The target is a putative gamma-glutamylcyclotransferase from Hypericibacter, possibly a single domain of that protein.

Target sequence: MRLFFFGSLMDADLLRLVLDRDTSDIEHRAAEILGYERRRARNESFPIIVPTPGGRVEGRLVTGLTAEDVARIQWYESDDYALRPCVVKAGERRHDAQVFLATASLEDEGVAWEFDHWVAVEKTMCLSLAREIMSHYGQISSTELVERWPDMKARAMAQHFGEPAAQPVRRRAGARR

Starting minibinder sequence: SERRRELEARLAEIEAEHKEVREAKNELIRRYGGKVDEAKFWSLEYRIVELTMQKLAVLAELR

Predicted complex (target, then binder):
């Protein structure tokens, strides 16, 4: 199965956390989907893509996913997204793939979602949240996950801000060391 | 009842502040993008989460 990622799962650390395995066998290609723009989901740190004539969204065409990998990603995305067929462009070629499109449960915030902003500002907290989410994989249903989401988010934020500043301070947008 | 009217008034207050804080956060993102002051961004995000939890508590009592 080929998936097109346009949001936080483009990040290798998050993908590894969700898949709970070494992901060095997974292939990533720069790709784009036409006819969409990428926006923030309302009140969330993750994006949706919305139909937009003339728009384009850069992302990753990902291959080498196992059936278990796809099951983990679908559970992680919950009922907020649905997999749909799409066509993406990678280099000079078009490829059939699948993409997670927002359901009615996610609203457009009206603000662009930027991967560099997410990496620089939101990633560390989002990894803490994803770790808590995935600790429940195989133990609770998608319905229970949705019901617990506000509490999980509140706990992850409290843990993130309650921890001592024990690590080196990094510069925004390019901390390379 | 009196209690129900109090809860509905509280809900309206929470929703009004939620909207204001969300709009302030969105303006920071539009203006600064990846150069946003991280501490200011997170103070607004934290308040949004707090207001969400307060809203859910009120809704639970209204049932």
């Amino acid at each position: 199965m080929r998936l097109f990622f346009f949001g936080s799962l483009m990040d290798a650390d998050l993908l590894r956390l969700v898949l709970d395995r070494d992901t060095s066998d997974i292939e990533h290609r720069a790709a784009e989907i036409l006819g969409y723009e990428r926006r923030r989901a309302r009140n969330e740190s993750f994006p949706i893509i919305v139909p937009t004539p003339g728009g384009r969204v850069e992302g990753r065409l990902v291959t080498g996913l196992t059936a278990e990998d796809v099951a983990r990603i679908q559970w992680y995305e919950s009922d907020d997204y649905a997999l749909r067929p799409c066509v993406v462009k990678a280099g000079e070629r078009r490829h059939d793939a699948q993409v997670f499109l927002a359901t009615a449960s996610l609203e457009d915030e009206g603000v662009a979602w930027e991967f560099d902003h997410w990496v620089a500002v939101e990633k560390t907290m989002c990894l803490s949240l994803a770790r808590e989410i995935m600790s429940h994989y195989g133990q609770i249903s998608s319905t229970e996950l949705v019901e617990r989401w506000p509490d999980m988010k509140a706990r992850a934020m409290a843990q993130h801000f309650g921890e001592p500043a024990a690590q080196p301070v990094r510069r925004r947008a390019g901390a390379r060391r | 009842s009196e209690r129900r009217r109090e809860l509905e008034a509280r809900l309206a207050e929470i929703e009004a502040e939620h909207k204001e804080v969300r709009e302030a956060k969105n303006e920071l993102i539009r203006r600064y993008g990846g150069k946003v002051d991280e501490a200011k961004f997170w103070s607004l995000e934290y308040r949004i989460v707090e207001l969400t939890m307060q809203k859910l508590a009120v809704l639970a009592e209204l049932r």

All structures and binding effects described here were predicted by computation, and none was measured.

The first design carried Tyr46→Arg, in the binder's second helix, and computed binding went up. The tyrosine had rested against the target's Met157 and Phe161. Arginine kept that packing and added a salt bridge to the target's Glu163. Its long hydrocarbon stem can lie along a nonpolar surface while its charged tip reaches an acid at the edge, which probably explains the gain. This design became the parent, the running best on which further substitutions were made.

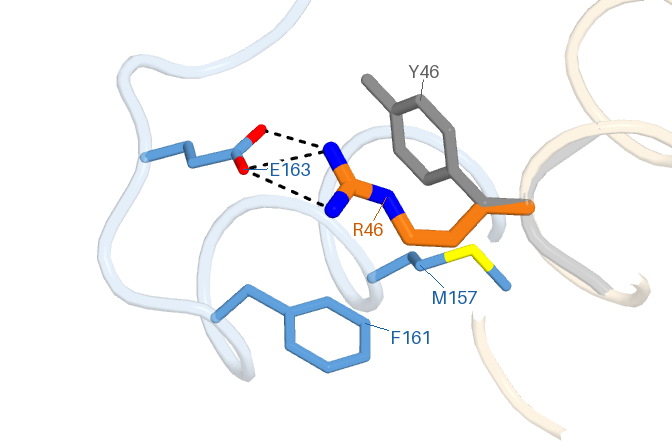
Tyr46→Arg beside the target's Met157, Phe161 and Glu163, with the old binder overlaid on the new pose, the old side chain gray, the new one orange and target residues blue. Only one of the repeated predictions is pictured each time, with dashes for its possible hydrogen bonds; the text counts only contacts that most of the models share.

Arg3→Ala, near the start of the first helix, left predicted affinity about the same. Neither residue had a lasting contact with the target, so removing the long, charged side chain apparently cost the interface nothing. The parent was retained.

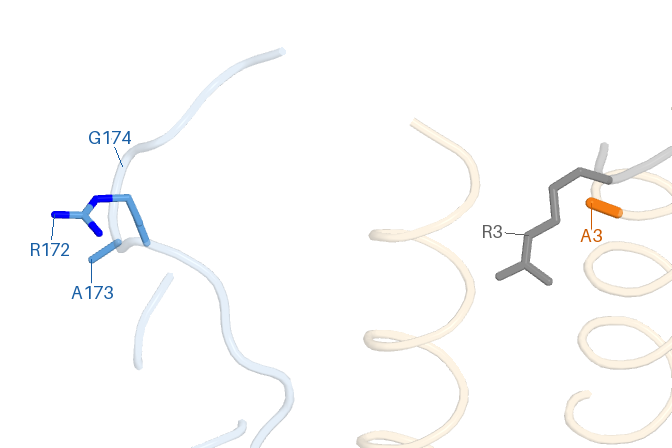
Arg3→Ala, shown with the target's Arg172, Ala173 and Gly174.

With Arg10→Trp, also in the first helix, the design came out level in the prediction. The arginine had made no stable contact, and the tryptophan only grazed the target's Val169. A large ring generally needs a surface to bury itself against, and it seemed to find too little here. Arg10 stayed.

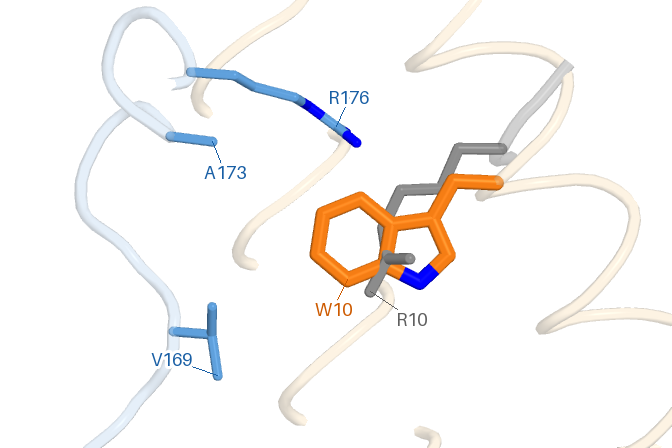
Arg10→Trp, shown with the target's Val169, Ala173 and Arg176.

Glu38→His, early in the second helix, had a neutral predicted effect. Like the glutamate, histidine leaned on the target's Val121, and it added a hydrogen bond to the backbone of Ala120. Meanwhile the binder's Trp42 lost its packing against Val121. The gain and the loss may have cancelled, and the substitution was not kept.

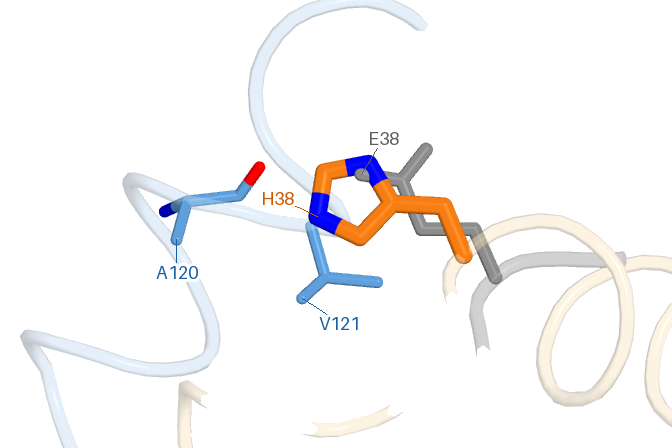
Glu38→His next to the target's Ala120 and Val121.

For Phe41→Leu, in the second helix, predicted affinity was far lower. The phenylalanine had packed against His117, Val121 and Glu122 on a target helix. With leucine, the complex could not be modelled reliably, so there were no new contacts to compare. Leucine is also hydrophobic, but it is smaller and branched, which suggests that this site depended on the reach or flat face of the ring. Phe41 was preserved.

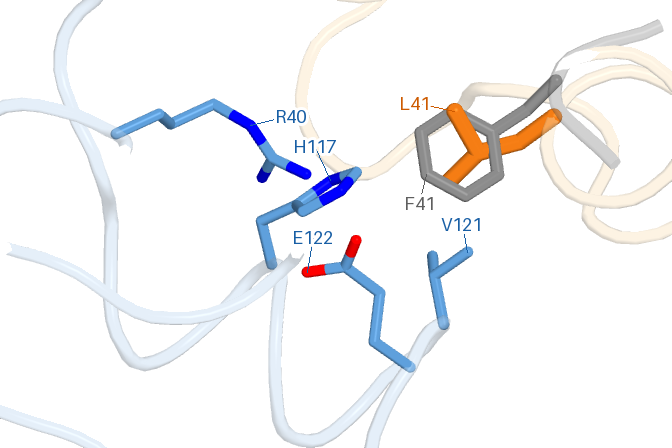
Phe41→Leu among the target's Arg40, His117, Val121 and Glu122.

Leu7→Glu made little difference to computed binding. This first-helix position formed no persistent contact with the target as either leucine or glutamate, which probably explains why such a sharp change in chemistry was tolerated. The parent remained as it was.

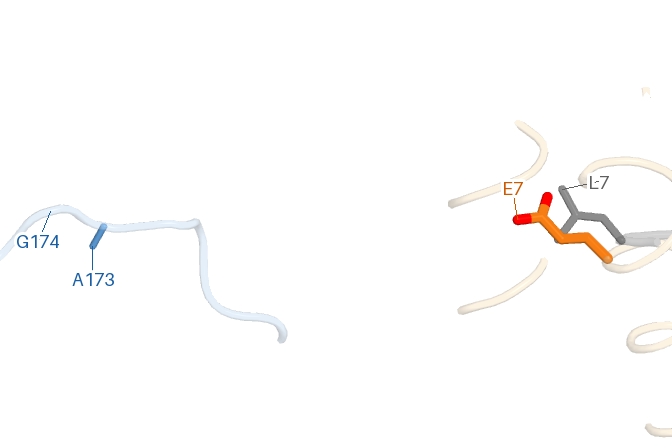
Leu7→Glu, shown with the target's Ala173 and Gly174.

Arg10→Lys left predicted affinity essentially unchanged. Lysine preserved the positive charge and, like arginine, did not engage the target. Taken with the tryptophan result, this suggested that position 10 contributed little to the interface, and the arginine was again retained.

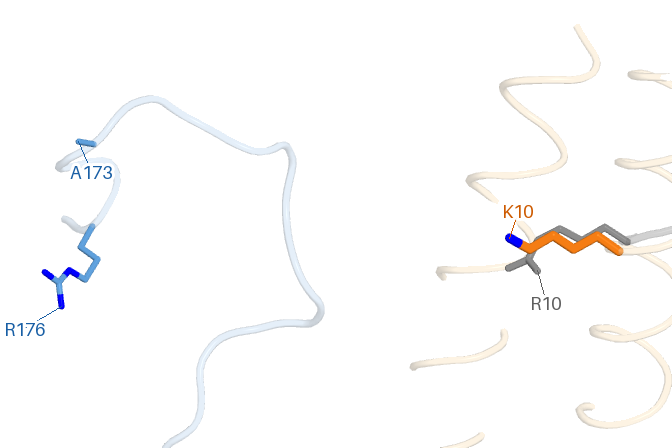
Arg10→Lys, shown with the target's Ala173 and Arg176.

The next design combined Trp42→Tyr + Val49→Gln, both in the second helix, and came out behind in the prediction. Tryptophan had hydrogen-bonded to the backbone of the target's Val121 and packed across Val121, Glu122, Met125, Met157 and Phe161. The smaller tyrosine kept the hydrogen bond but no longer reached Glu122 or Met157. At position 49, glutamine still touched the target's Lys153 and Met157 but gave up valine's contact with Ala154.

Elsewhere, the binder's Glu45 lost a salt bridge to the target's Lys153 and sat near the like-charged Glu122, while the binder's Leu56 gained contact with Val169. Poorer coverage of a largely nonpolar surface is a plausible cause of the decline, but the two effects could not be separated. Neither substitution was carried forward.

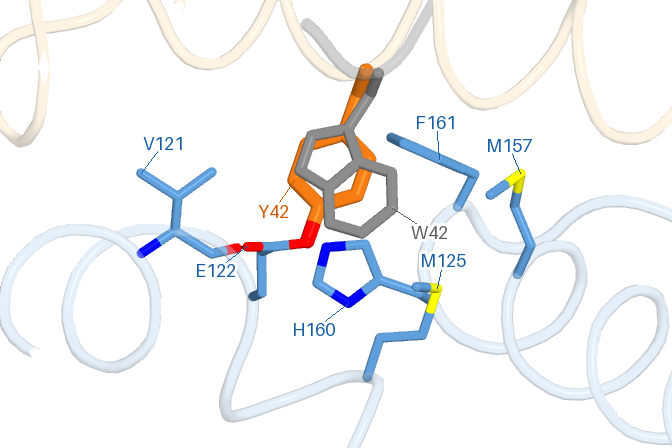
Trp42→Tyr, one of the two substitutions, with the target's Val121, Glu122, Met125, Met157 and Phe161.

When Met53→Ala was made farther along the second helix, computed binding went down. Methionine had lain against the target's Pro150 and Asp151, whereas alanine reached neither and only brushed Val169. A methyl group was probably too short to fill the space that the long, flexible methionine had occupied. The parent kept Met53.

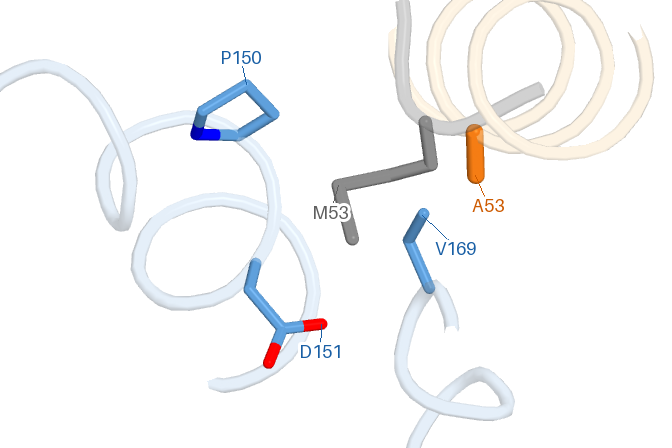
Met53→Ala near the target's Pro150, Asp151 and Val169.

Ile29→Leu + Gly34→Pro altered the first helix and the loop after it, and the predicted effect was positive. Leucine kept isoleucine's packing against the target's Arg40 and also reached His117. Glycine had made only a glancing contact with His117, whereas proline settled against both Asp116 and His117. The binder's Leu56 also gained contact with the target's Val169, and Glu45 lost its salt bridge to Lys153.

Leucine generally suits a helix better than isoleucine, and proline can stiffen a loop while offering a small nonpolar surface. Either could have helped, along with the closer fit around His117, but neither substitution was tested alone. Both passed into the new parent.

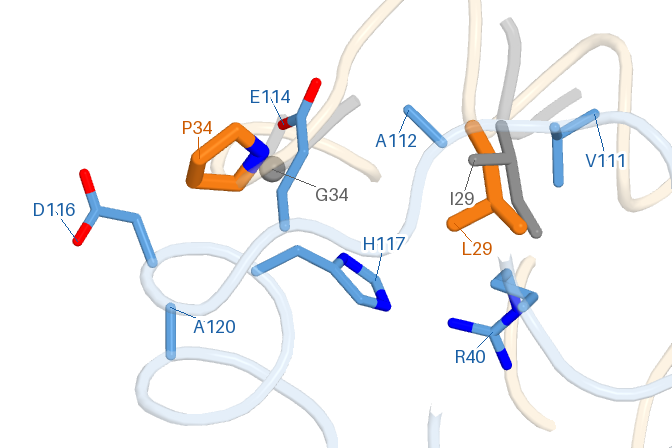
Ile29→Leu + Gly34→Pro, with target residues including Arg40, Val111, Asp116 and His117.

Thr52→Tyr, in the second helix, came out even with the new parent in the prediction. Threonine had not engaged the target, while the tyrosine ring reached Pro150. Aromatic rings often pack well on proline, but the binder's Leu56 lost its contact with the target's Val169, possibly offsetting any benefit. The substitution was set aside.

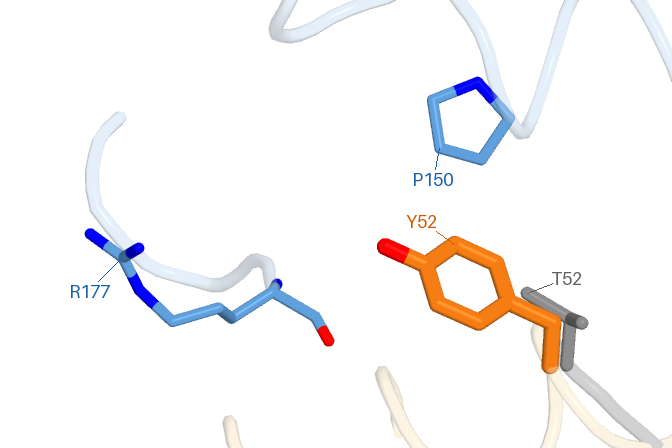
Thr52→Tyr, shown with the target's Pro150 and Arg177.

Computed binding held roughly steady with Glu38→Ser + Ala60→Val, at opposite ends of the second helix. Serine retained only a trace of glutamate's packing on the target's Val121, and valine lost alanine's faint contact with Arg170. The binder's Glu45 and Val49 both picked up contact with the target's Lys153, while Leu56 moved off Val169. These shifts brought no evident net benefit, and neither substitution was kept.

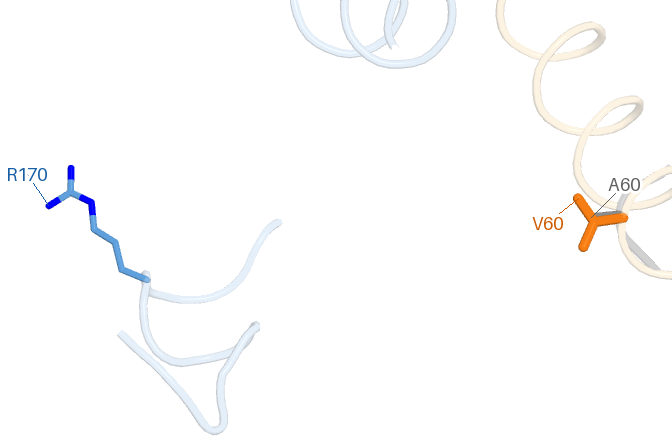
Ala60→Val, one of the two substitutions, near the target's Arg170.

Arg22→Tyr, in the first helix, put the design far behind in the prediction. Arginine had packed against the target's Arg42 and Glu109 and formed a salt bridge with Glu109, despite the nearby positive charge of Arg42. Tyrosine packed against both and also against Asn43, but made no polar bond to Glu109. The binder's Glu45 salt bridge to Lys153 returned, as did Val49's packing there, without rescuing the design. A bulky ring seemed a poor match for these polar target loops, and Arg22 stayed.

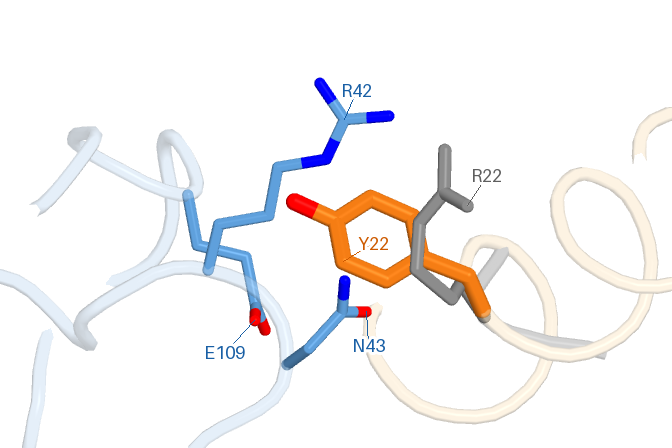
Arg22→Tyr beside the target's Arg42, Asn43 and Glu109.

Arg22→Phe likewise sent computed binding sharply down. Phenylalanine touched the same target residues as tyrosine, with the same gains at Lys153, and offered Glu109 no polar partner. Since both rings fared badly, tyrosine's hydroxyl was unlikely to have been the problem. The parent was unchanged.

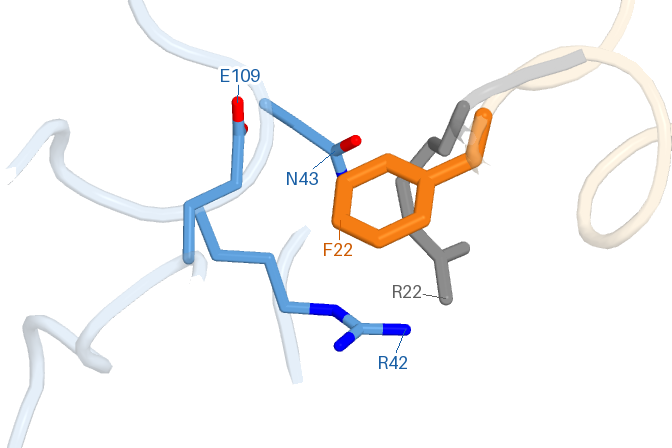
Arg22→Phe beside the target's Arg42, Asn43 and Glu109.

With Arg22→Asn, predicted affinity was about equal to the parent's. Asparagine gave up arginine's packing and salt bridge, but hydrogen-bonded to the target's Glu109 and removed the like-charge pairing with Arg42. The Lys153 contacts appeared again, and the binder's Leu56 lost touch with Val169. A positive charge was therefore not essential at position 22. The aromatic residues more likely suffered from leaving Glu109 without a polar bond from this position, from their rigid bulk, or from both. Asparagine offered no advantage, so arginine remained.

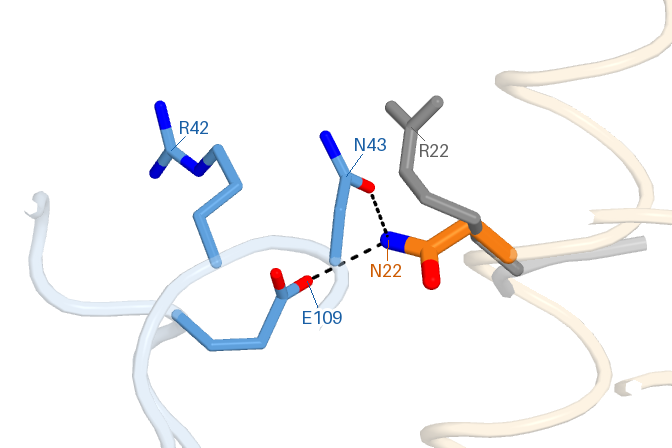
Arg22→Asn beside the target's Arg42, Asn43 and Glu109.

Lys25→Arg, one helical turn farther on, came out ahead in the prediction. Lysine had merely sat near the like charge of the target's Arg40. Arginine shared that proximity, but also packed against Arg40 and formed a salt bridge with Glu109. In addition, the binder's Arg30 gained a hydrogen bond to the backbone of the target's Gly110, and Glu45 formed a salt bridge with Arg40, though it also came near the negative Glu122.

The substitution kept the charge the same, so the gain probably came from arginine's longer reach and its flat guanidinium group, which can lie against another arginine and donate hydrogen bonds to an acid. This design became the parent.

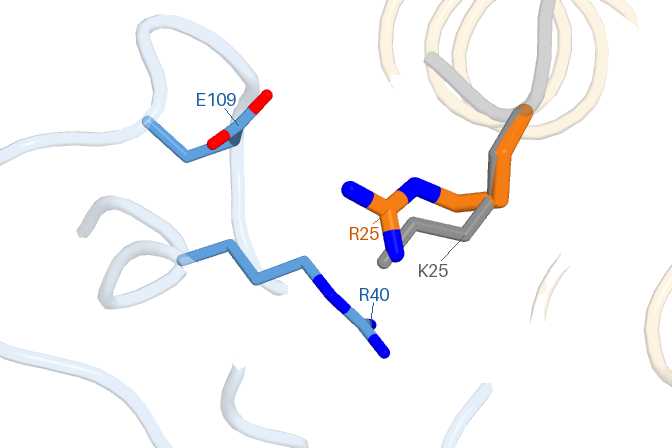
Lys25→Arg with the target's Arg40 and Glu109.

The predicted effect of His18→Gln, in the first helix, was negligible. Histidine had hydrogen-bonded to the target's Asn43, whereas glutamine only skimmed it. That bond apparently contributed little, as is common at the edge of an interface where water competes for polar groups. The parent retained His18.

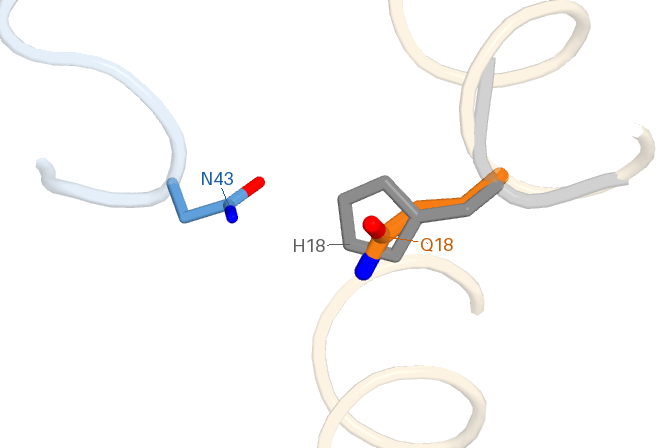
His18→Gln next to the target's Asn43.

Arg63→Glu reversed the charge of the binder's last residue, and computed binding stayed about where it was. Arginine had been close to the target's like-charged Arg170. Glutamate removed that pairing and rested against Arg172, though without a salt bridge. The change looked favorable electrostatically, but chain ends are often too mobile for such pairings to matter much. It was not adopted.

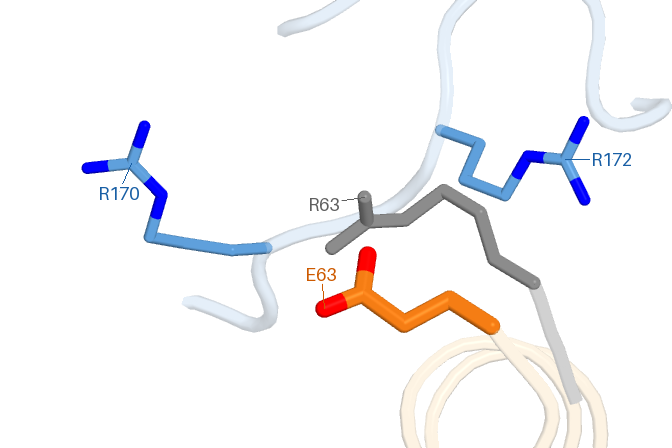
Arg63→Glu near the target's Arg170 and Arg172.

Ala39→Glu, early in the second helix, produced no appreciable change in predicted affinity. Neither side chain held a contact with the target, so the added charge presumably faced solvent. The parent was kept.

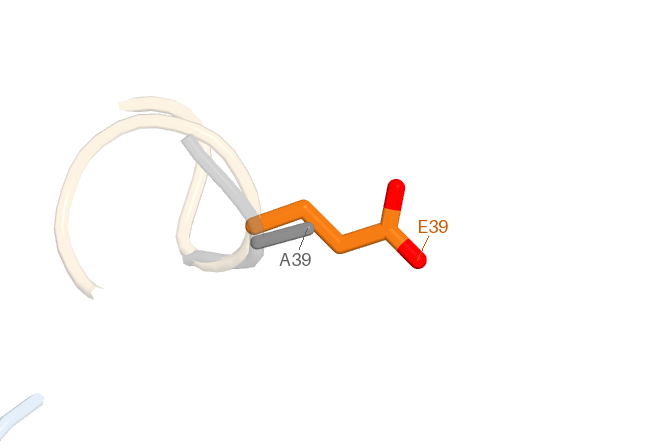
Ala39→Glu, with no target residue close enough to be drawn.

The best design overall carried Lys25→Arg + Ile29→Leu + Gly34→Pro + Tyr46→Arg. Its predicted affinity was far higher than that of the starting minibinder, and its interface was modelled with confidence.

Final sequence: SERRRELEARLAEIEAEHKEVREARNELLRRYGPKVDEAKFWSLERRIVELTMQKLAVLAELR

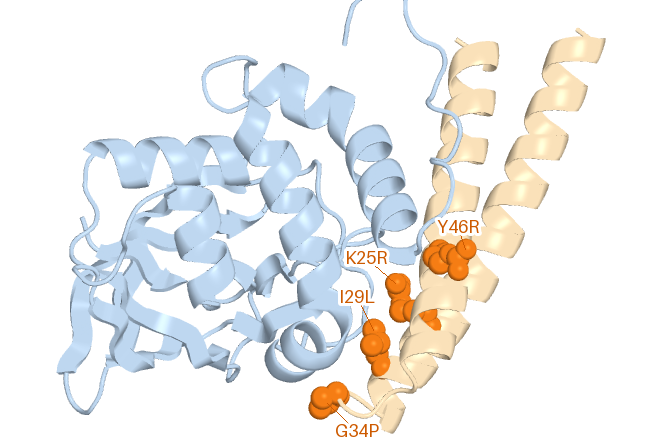
The whole final complex, with the target pale blue, the binder pale orange and the side chains that differ from the start as orange spheres.

The predictions favored a binder whose second helix covered the target's nonpolar surface with well-fitting side chains. Phe41 lay against the target's His117, Val121 and Glu122, and Met53 supplied length at Pro150. Trp42 spanned the surface from Val121 to Phe161 and Val49 met Ala154 and Met157, although those two binder positions were tested only together. At position 46, arginine combined packing on Met157 and Phe161 with a salt bridge to Glu163.

On the first helix, the predictions favored polar partners for the target's Glu109: arginine or asparagine at position 22 and arginine at 25, alongside the untested Asn26. Leu29 and Pro34, as a pair, fitted around the target's His117. The changes to avoid were aromatic rings at 22, smaller side chains at 41 or 53, and the combination of Tyr42 with Gln49. The substitutions tried at binder positions 3, 7, 10, 18, 38, 39, 52, 60 and 63 had little predicted effect, even when they added a contact.